Student: What is the target, and where does the binder sit?

Tutor: It is a helix-turn-helix domain protein from Bacteroidota. The binder lies along its C-terminal helix and a nearby loop.

Student: Here are the sequences.

Target: MDQNKLIGLNLKRYRESLGLSQVQLADYLSINREEISYYENGKRTMPVKLIEKAAKLFGIDEFDLYESDPEHNDAKVALAFRADSLGKEDLEQIADFRKIVLNYLAMKKAAVNEPAYS

Starting binder: SKPEDLTSKEFLRVVLKTAKKIEKVLKKASKKGWEKVSKKNLNKLFDKIDKWIELIMGKKYSDEEWKEVKKIVVELEDEINKNMKKVLKELN

The two are predicted to dock like this:
């Protein structure tokens, strides 16, 4: 499978896992819905900056969009709340929330590994 | 209004505000030194935050479950805020 098709399949999987339409994702990335369709179908190379921005929204590493194992990322993306009413600014806030969660997990790991903590 | 009646947008704003406060408090603790905070208070705070994250990111809920989850998350945020105040006192 070529790299564009692999990225496209993963992009679609993550978008659908969040319950996002192609229009919503396109709005978040500041591109046309038709461009999302081209990327998801592997018809066009997705620019690195768009990969980075999408990965932030999905709460994944940008290399996860290149992952060929379909089960690698199955559990990473769930959210409790309904995404169907969310606009661009809301999706940016989701991306911010996911980054804070990652930062929290890193800080917790550092804290519990502190010698005086034990 | 009641937590169970929050829209997805309103709920997102609520949890993001709490997330930013958590990050600010923990960055302060990290900068001053984790040993400045009692193990008991730090563990209690981490346990509450971990549960809070799991509820928000762990799965999708039915409409009825979603109402209850929103209520539980907001109650948990009150507990998290109380524990953050304890941590802040130990840092001062």
């Amino acid at each position: 499978m070529d790299q564009n098709k692999l990225i496209g399949l993963n992009l679609k999987r993550y978008r659908e896992s969040l319950g996002l339409s192609q229009v919503q994702l396109a709005d978040y990335l500041s591109i046309n819905r038709e461009e999302i369709s081209y990327y998801e179908n592997g018809k066009r190379t997705m620019p690195v900056k768009l990969i980075e921005k999408a990965a932030k929204l999905f709460g994944i590493d940008e290399f996860d969009l290149y992952e060929s194992d379909p089960e690698h990322n199955d559990a990473k993306v769930a959210l409790a709340f309904r995404a169907d009413s969310l606009g661009k600014e809301d999706l940016e806030q989701i991306a911010d929330f996911r980054k804070i969660v990652l930062n929290y997990l890193a800080m917790k790991k550092a804290a519990v590994n502190e010698p005086a903590y034990s | 209004s009641k937590p169970e009646d929050l829209t997805s947008k309103e709920f997102l704003r609520v949890v993001l505000k709490t997330a930013k406060k958590i990050e600010k408090v923990l960055k302060k603790a990290s900068k001053k030194g984790w040993e400045k905070v009692s193990k008991k208070n730090l563990n209690k705070l981490f346990d509450k935050i971990d549960k809070w994250i799991e509820l928000i990111m762990g799965k999708k809920y039915s409409d009825e479950e979603w109402k209850e989850v929103k209520k539980i998350v907001v109650e948990l945020e009150d507990e998290i805020n109380k524990n953050m105040k304890k941590v802040l006192k130990e840092l001062n």

Tutor: All structures and binding effects here are model predictions, not experimental findings. The binder's first two helices cover the target's F97, I100, Y104 and M107, while its later residues meet the target's loop at A80 to R82.

Student: Take L26N/I49L. In the binder's first helix, L26 rests on the target's Y104 and M107; in its second, I49 also touches Y104. How does this rate for binding?

Tutor: Neutral, the prediction says, so the starting design remains the current lead. N26 keeps only M107, but L49 still covers Y104, which may be enough.

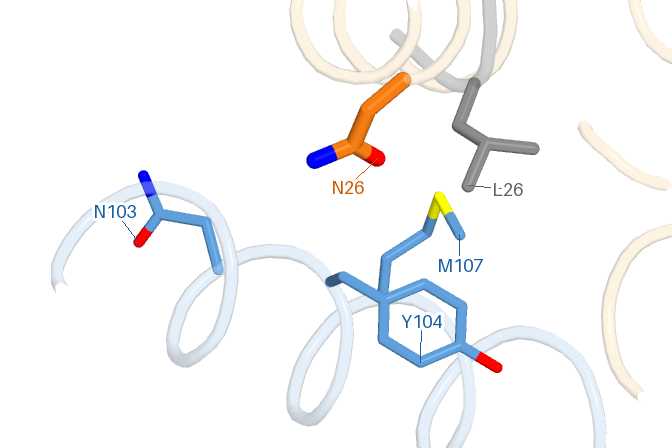
L26N beside the target's N103, Y104 and M107, with the old side chain gray, the new one orange and target residues blue. The close-ups each come from a single predicted structure, whose polar contacts are dashed; some don't hold up in repeat predictions, and the text doesn't count them.

Student: In W34A/D50I, the binder's loop residue W34 touches the target's M107 and A111, while D50 hydrogen-bonds to Y104 and forms a salt bridge with K108. Positive, negative or null for affinity?

Tutor: Strongly negative, as predicted, with no reliable bound structure. Isoleucine cannot make those polar bonds and alanine offers little surface, so either loss could be responsible.

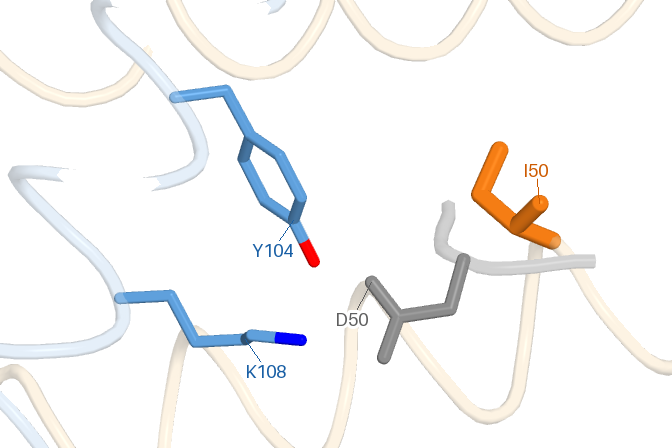
D50I laid onto the earlier design's pose, near the target's Y104 and K108.

Student: W34F/L76I changes that tryptophan along with third-helix L76, which has no stable target contact. The consequence?

Tutor: None is expected. F34 gives up the target's M107 but holds A111, so a smaller ring seems sufficient. I76 stays off the interface.

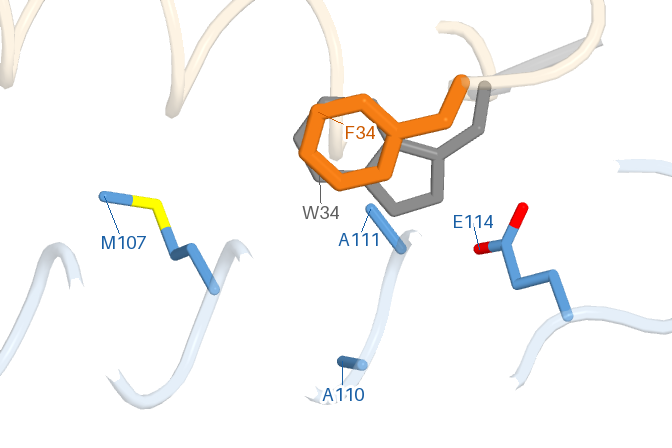
W34F with the target's M107, A110, A111 and E114.

Student: How would you rate K9W/L26W? First-helix K9 lies against the target's D90, and L26 against Y104 and M107.

Tutor: Harmful, by prediction. W9 still touches D90 and W26 adds I100 and N103, but the binder's E23 loses its hydrogen bond to N103. Bulk may disturb neighboring contacts, though neither tryptophan can be singled out.

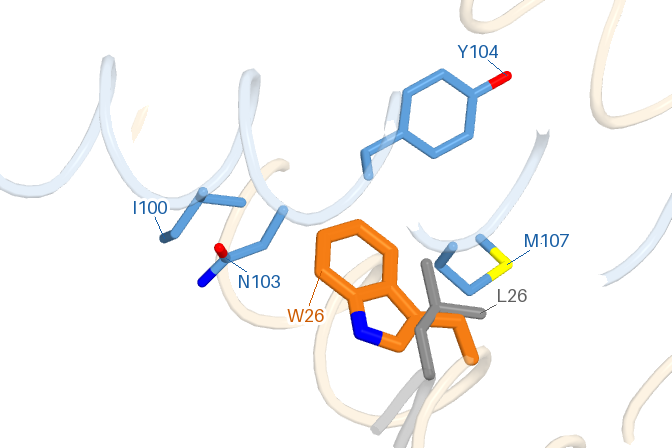
L26W among the target's I100, N103, Y104 and M107.

Student: L26F/N41S pairs that same leucine with second-helix N41, which makes no lasting target contact. Which way does affinity go?

Tutor: The predicted effect is null. F26 keeps the target's Y104 and M107, and S41 stays clear. Binder E23 loses its N103 bond here too, so that loss alone probably doesn't explain the double tryptophan result.

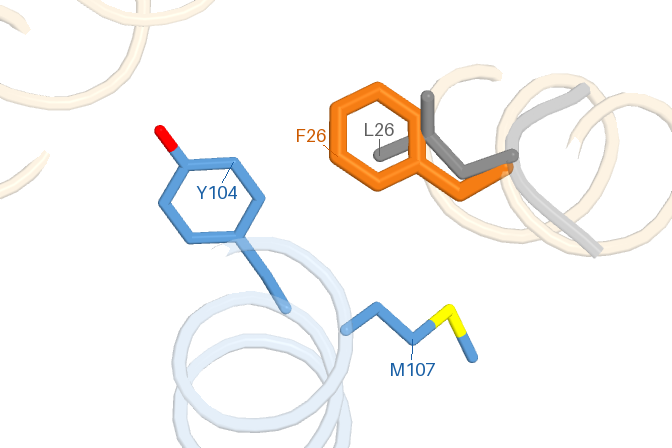
L26F against the target's Y104 and M107.

Student: In R13L/F46L, first-helix R13 grazes the target's Q93. Second-helix F46 touches Y104, K108 and A111, and its backbone bonds to Y104. What follows?

Tutor: No real predicted difference. L13 still grazes Q93. L46 loses A111 but retains the rest, suggesting an aromatic ring is optional there.

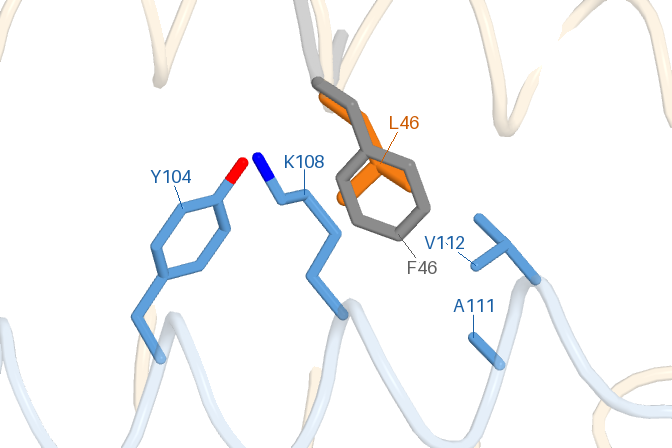
F46L near the target's Y104, K108, A111 and V112.

Student: Rate L16Y. This first-helix leucine sits against the target's Q93, D96 and F97.

Tutor: Beneficial, in the prediction, and it becomes the current lead. Y16 keeps those contacts and hydrogen-bonds to D96, while the binder's K20 gains I100. Tyrosine probably suits this border between oily and polar surface, offering a ring for packing and a hydroxyl for the acid.

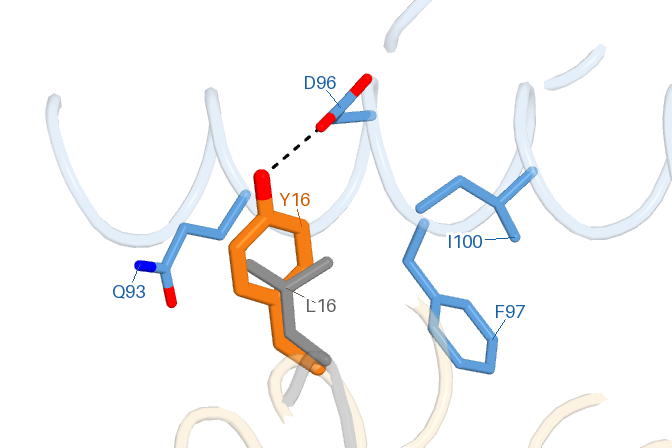
L16Y with the target's Q93, D96, F97 and I100.

Student: Is K27P/E35R positive, negative or null? First-helix K27 brushes the target's M107, and loop residue E35 sits near the like-charged E114.

Tutor: Null for predicted affinity. P27 settles on M107, and R35 only skims E114. Relieving that repulsion may be worth little, or proline's cost to the helix may offset it.

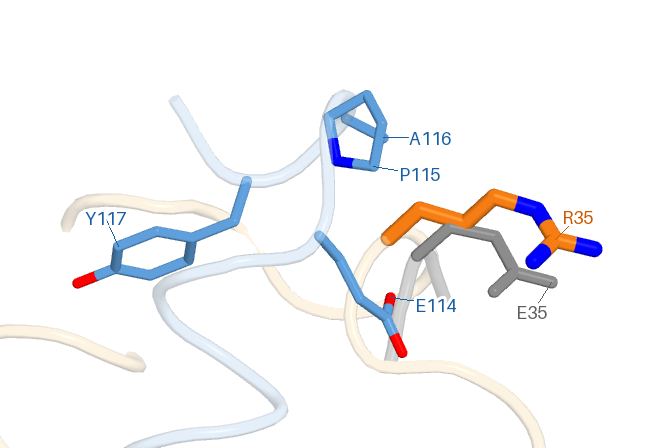
E35R near the target's E114, P115, A116 and Y117.

Student: For S8D/W34F, first-helix S8 touches the target's F81 and bonds to the R82 backbone, while W34 now touches M107, A111 and E114. One word?

Tutor: Unchanged, as modelled. D8 keeps the bond and trades F81 for R82, while F34 holds only A111. Both positions appear to have some latitude.

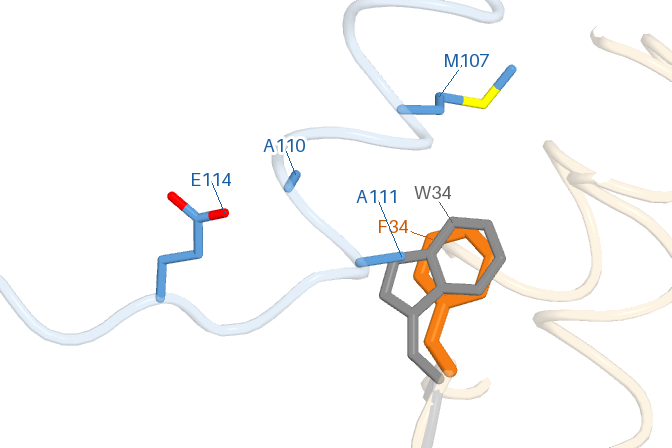
W34F beside the target's M107, A110, A111 and E114.

Student: How does Y16R/D50Y rate? Y16 covers the target's Q93, D96 and F97 and bonds to D96; D50 bonds to Y104 and K108.

Tutor: Very harmful, the model predicts, leaving no dependable bound arrangement. Both mutants that replace D50 fare this way, suggesting its short acidic side chain matters, but each carries another change that could contribute.

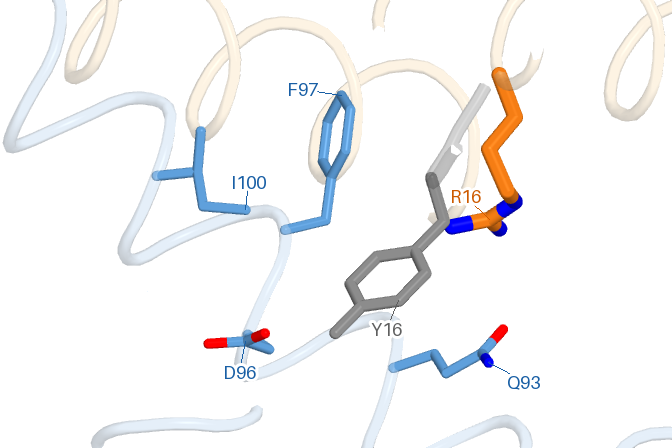
Y16R laid onto the earlier design's pose, near the target's Q93, D96, F97 and I100.

Student: I53V/I56W alters the second helix. I53 touches the target's V101 and Y104; I56 touches F97 and bonds backbone to backbone with A80. What is the sign for affinity?

Tutor: Negative, as computed. V53 keeps its partners, but W56 bonds to A78 instead, and the binder's M57 loses F97 and V101. The large ring may displace the target's loop, though the shorter valine could also cost something.

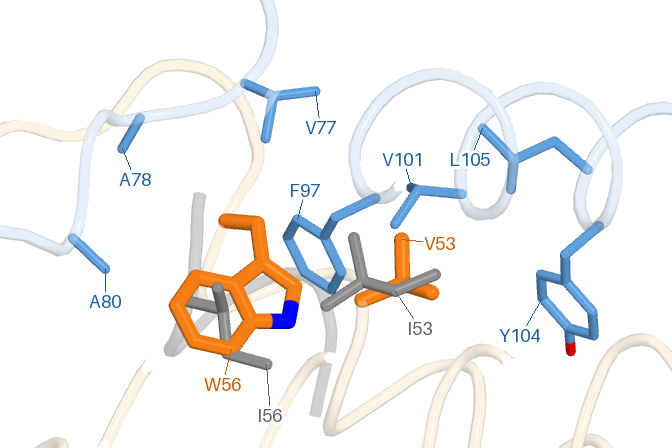
I56W and I53V with the target's V77, A78, A80, F97, V101, Y104 and L105.

Student: And the consequence of I49R/L55F? I49 leans on the target's Y104, and L55, in the same helix, scarcely reaches A80.

Tutor: A steep predicted decline. Both new residues keep those contacts, so the contacts explain little. Since leucine is tolerated at 49, burying a charge beside Y104 is a plausible cost, but F55 cannot be excluded.

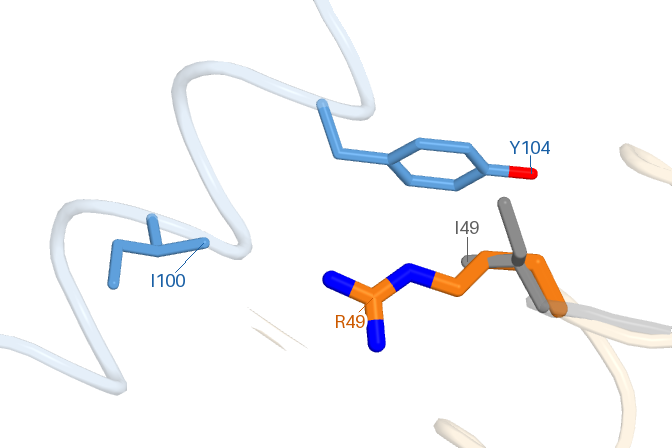
I49R beside the target's I100 and Y104.

Student: Rate A19R. This first-helix alanine nestles against the target's F97 and I100.

Tutor: Harmful to predicted binding. R19 keeps I100 but loses F97, and the binder's R13 loses the bonds to D90 and Q93 that it makes in the current lead. A long, charged side chain probably fits this tight, oily spot poorly and shifts the helix.

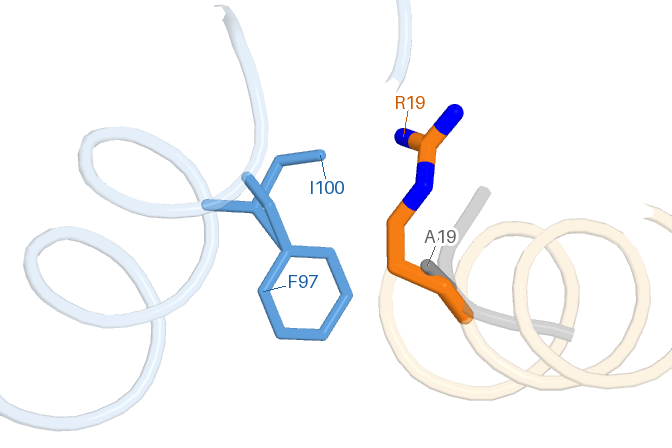
A19R against the target's F97 and I100.

Student: Is K27R positive, negative or null? The lysine only brushes the target's M107.

Tutor: Null, by prediction. R27 lies more fully on M107. With proline tolerated too, this position seems peripheral.

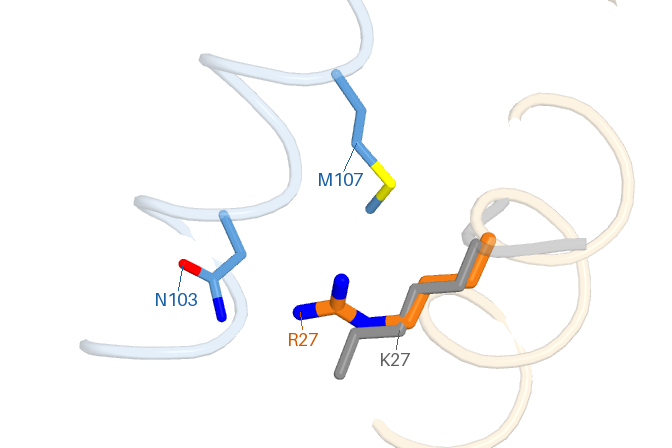
K27R near the target's N103 and M107.

Student: In W34F/W52M, W34 touches the target's M107, A111 and E114, and second-helix W52 touches F97. In a word?

Tutor: Improvement is predicted, making this the current lead. F34 keeps A111 and E114, while M52 has no consistent target contact. Elsewhere, the binder's V15 gains F81, and its G58 and K59 form backbone bonds with A78 and A80. Removing bulk at 52 may let the target's loop settle closer. The other W34F mutants are neutral, which hints at W52M, but nothing isolates it.

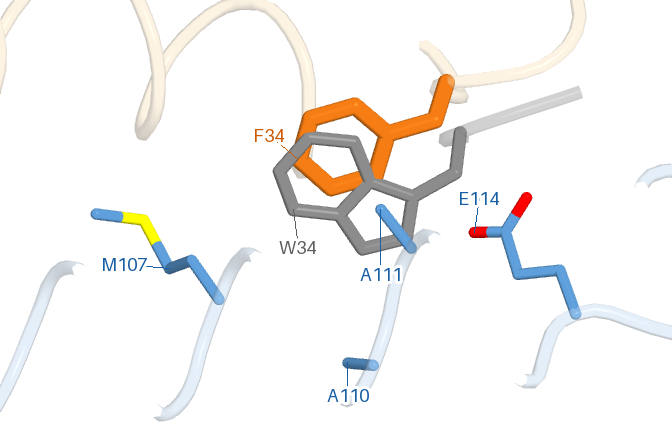
W34F alongside the target's M107, A110, A111 and E114.

Student: How does M57A rate? M57, in the loop after the second helix, now rests on the target's L79 and F97.

Tutor: Harmful, the prediction indicates. A57 merely grazes A78 and L79, and the binder's K60 loses A78. Alanine seems too short to bridge the target's loop and helix.

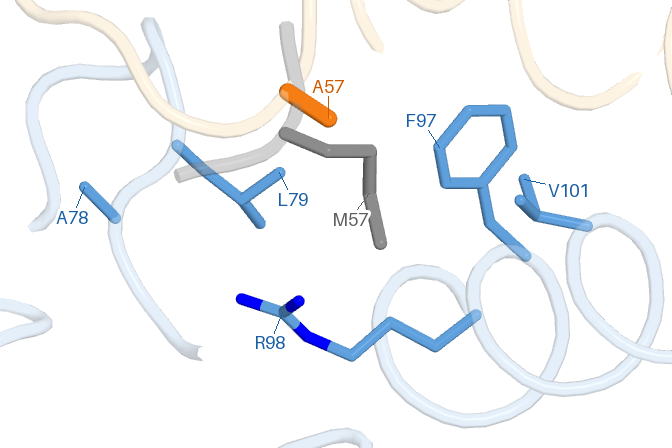
M57A among the target's A78, L79, F97, R98 and V101.

Student: Which design comes out best overall?

Tutor: The one carrying L16Y/W34F/W52M, with better predicted binding than the start and a confidently modelled interface.

Final binder: SKPEDLTSKEFLRVVYKTAKKIEKVLKKASKKGFEKVSKKNLNKLFDKIDKMIELIMGKKYSDEEWKEVKKIVVELEDEINKNMKKVLKELN

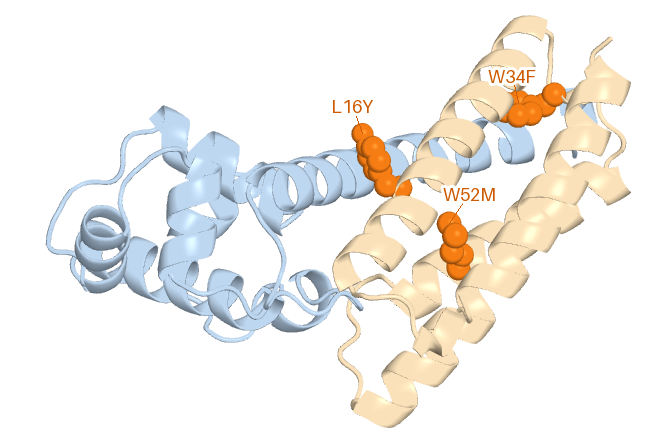
The final complex, target pale blue and binder pale orange, with side chains that differ from the start as orange spheres.

Student: So what does this target want from a binder?

Tutor: The predictions favor nonpolar cover for the target's F97, I100, V101 and Y104: a small residue at binder position 19, aliphatic ones at 49, 53 and 56, and a long one like methionine at 57. At the polar margins, they favor tyrosine at 16 for the target's D96 and, less certainly, aspartate at 50 for Y104 and K108. The best design also pairs its backbone with the target's A78 and A80, and has phenylalanine at 34 together with methionine at 52.

Binder positions 26, 27, 35 and 46 tolerate some variety. The predictions argue against arginine at 19 and alanine at 57. From paired changes only, they also caution against replacing D50, putting a charge at 49, or adding tryptophan at 9, 26 or 56.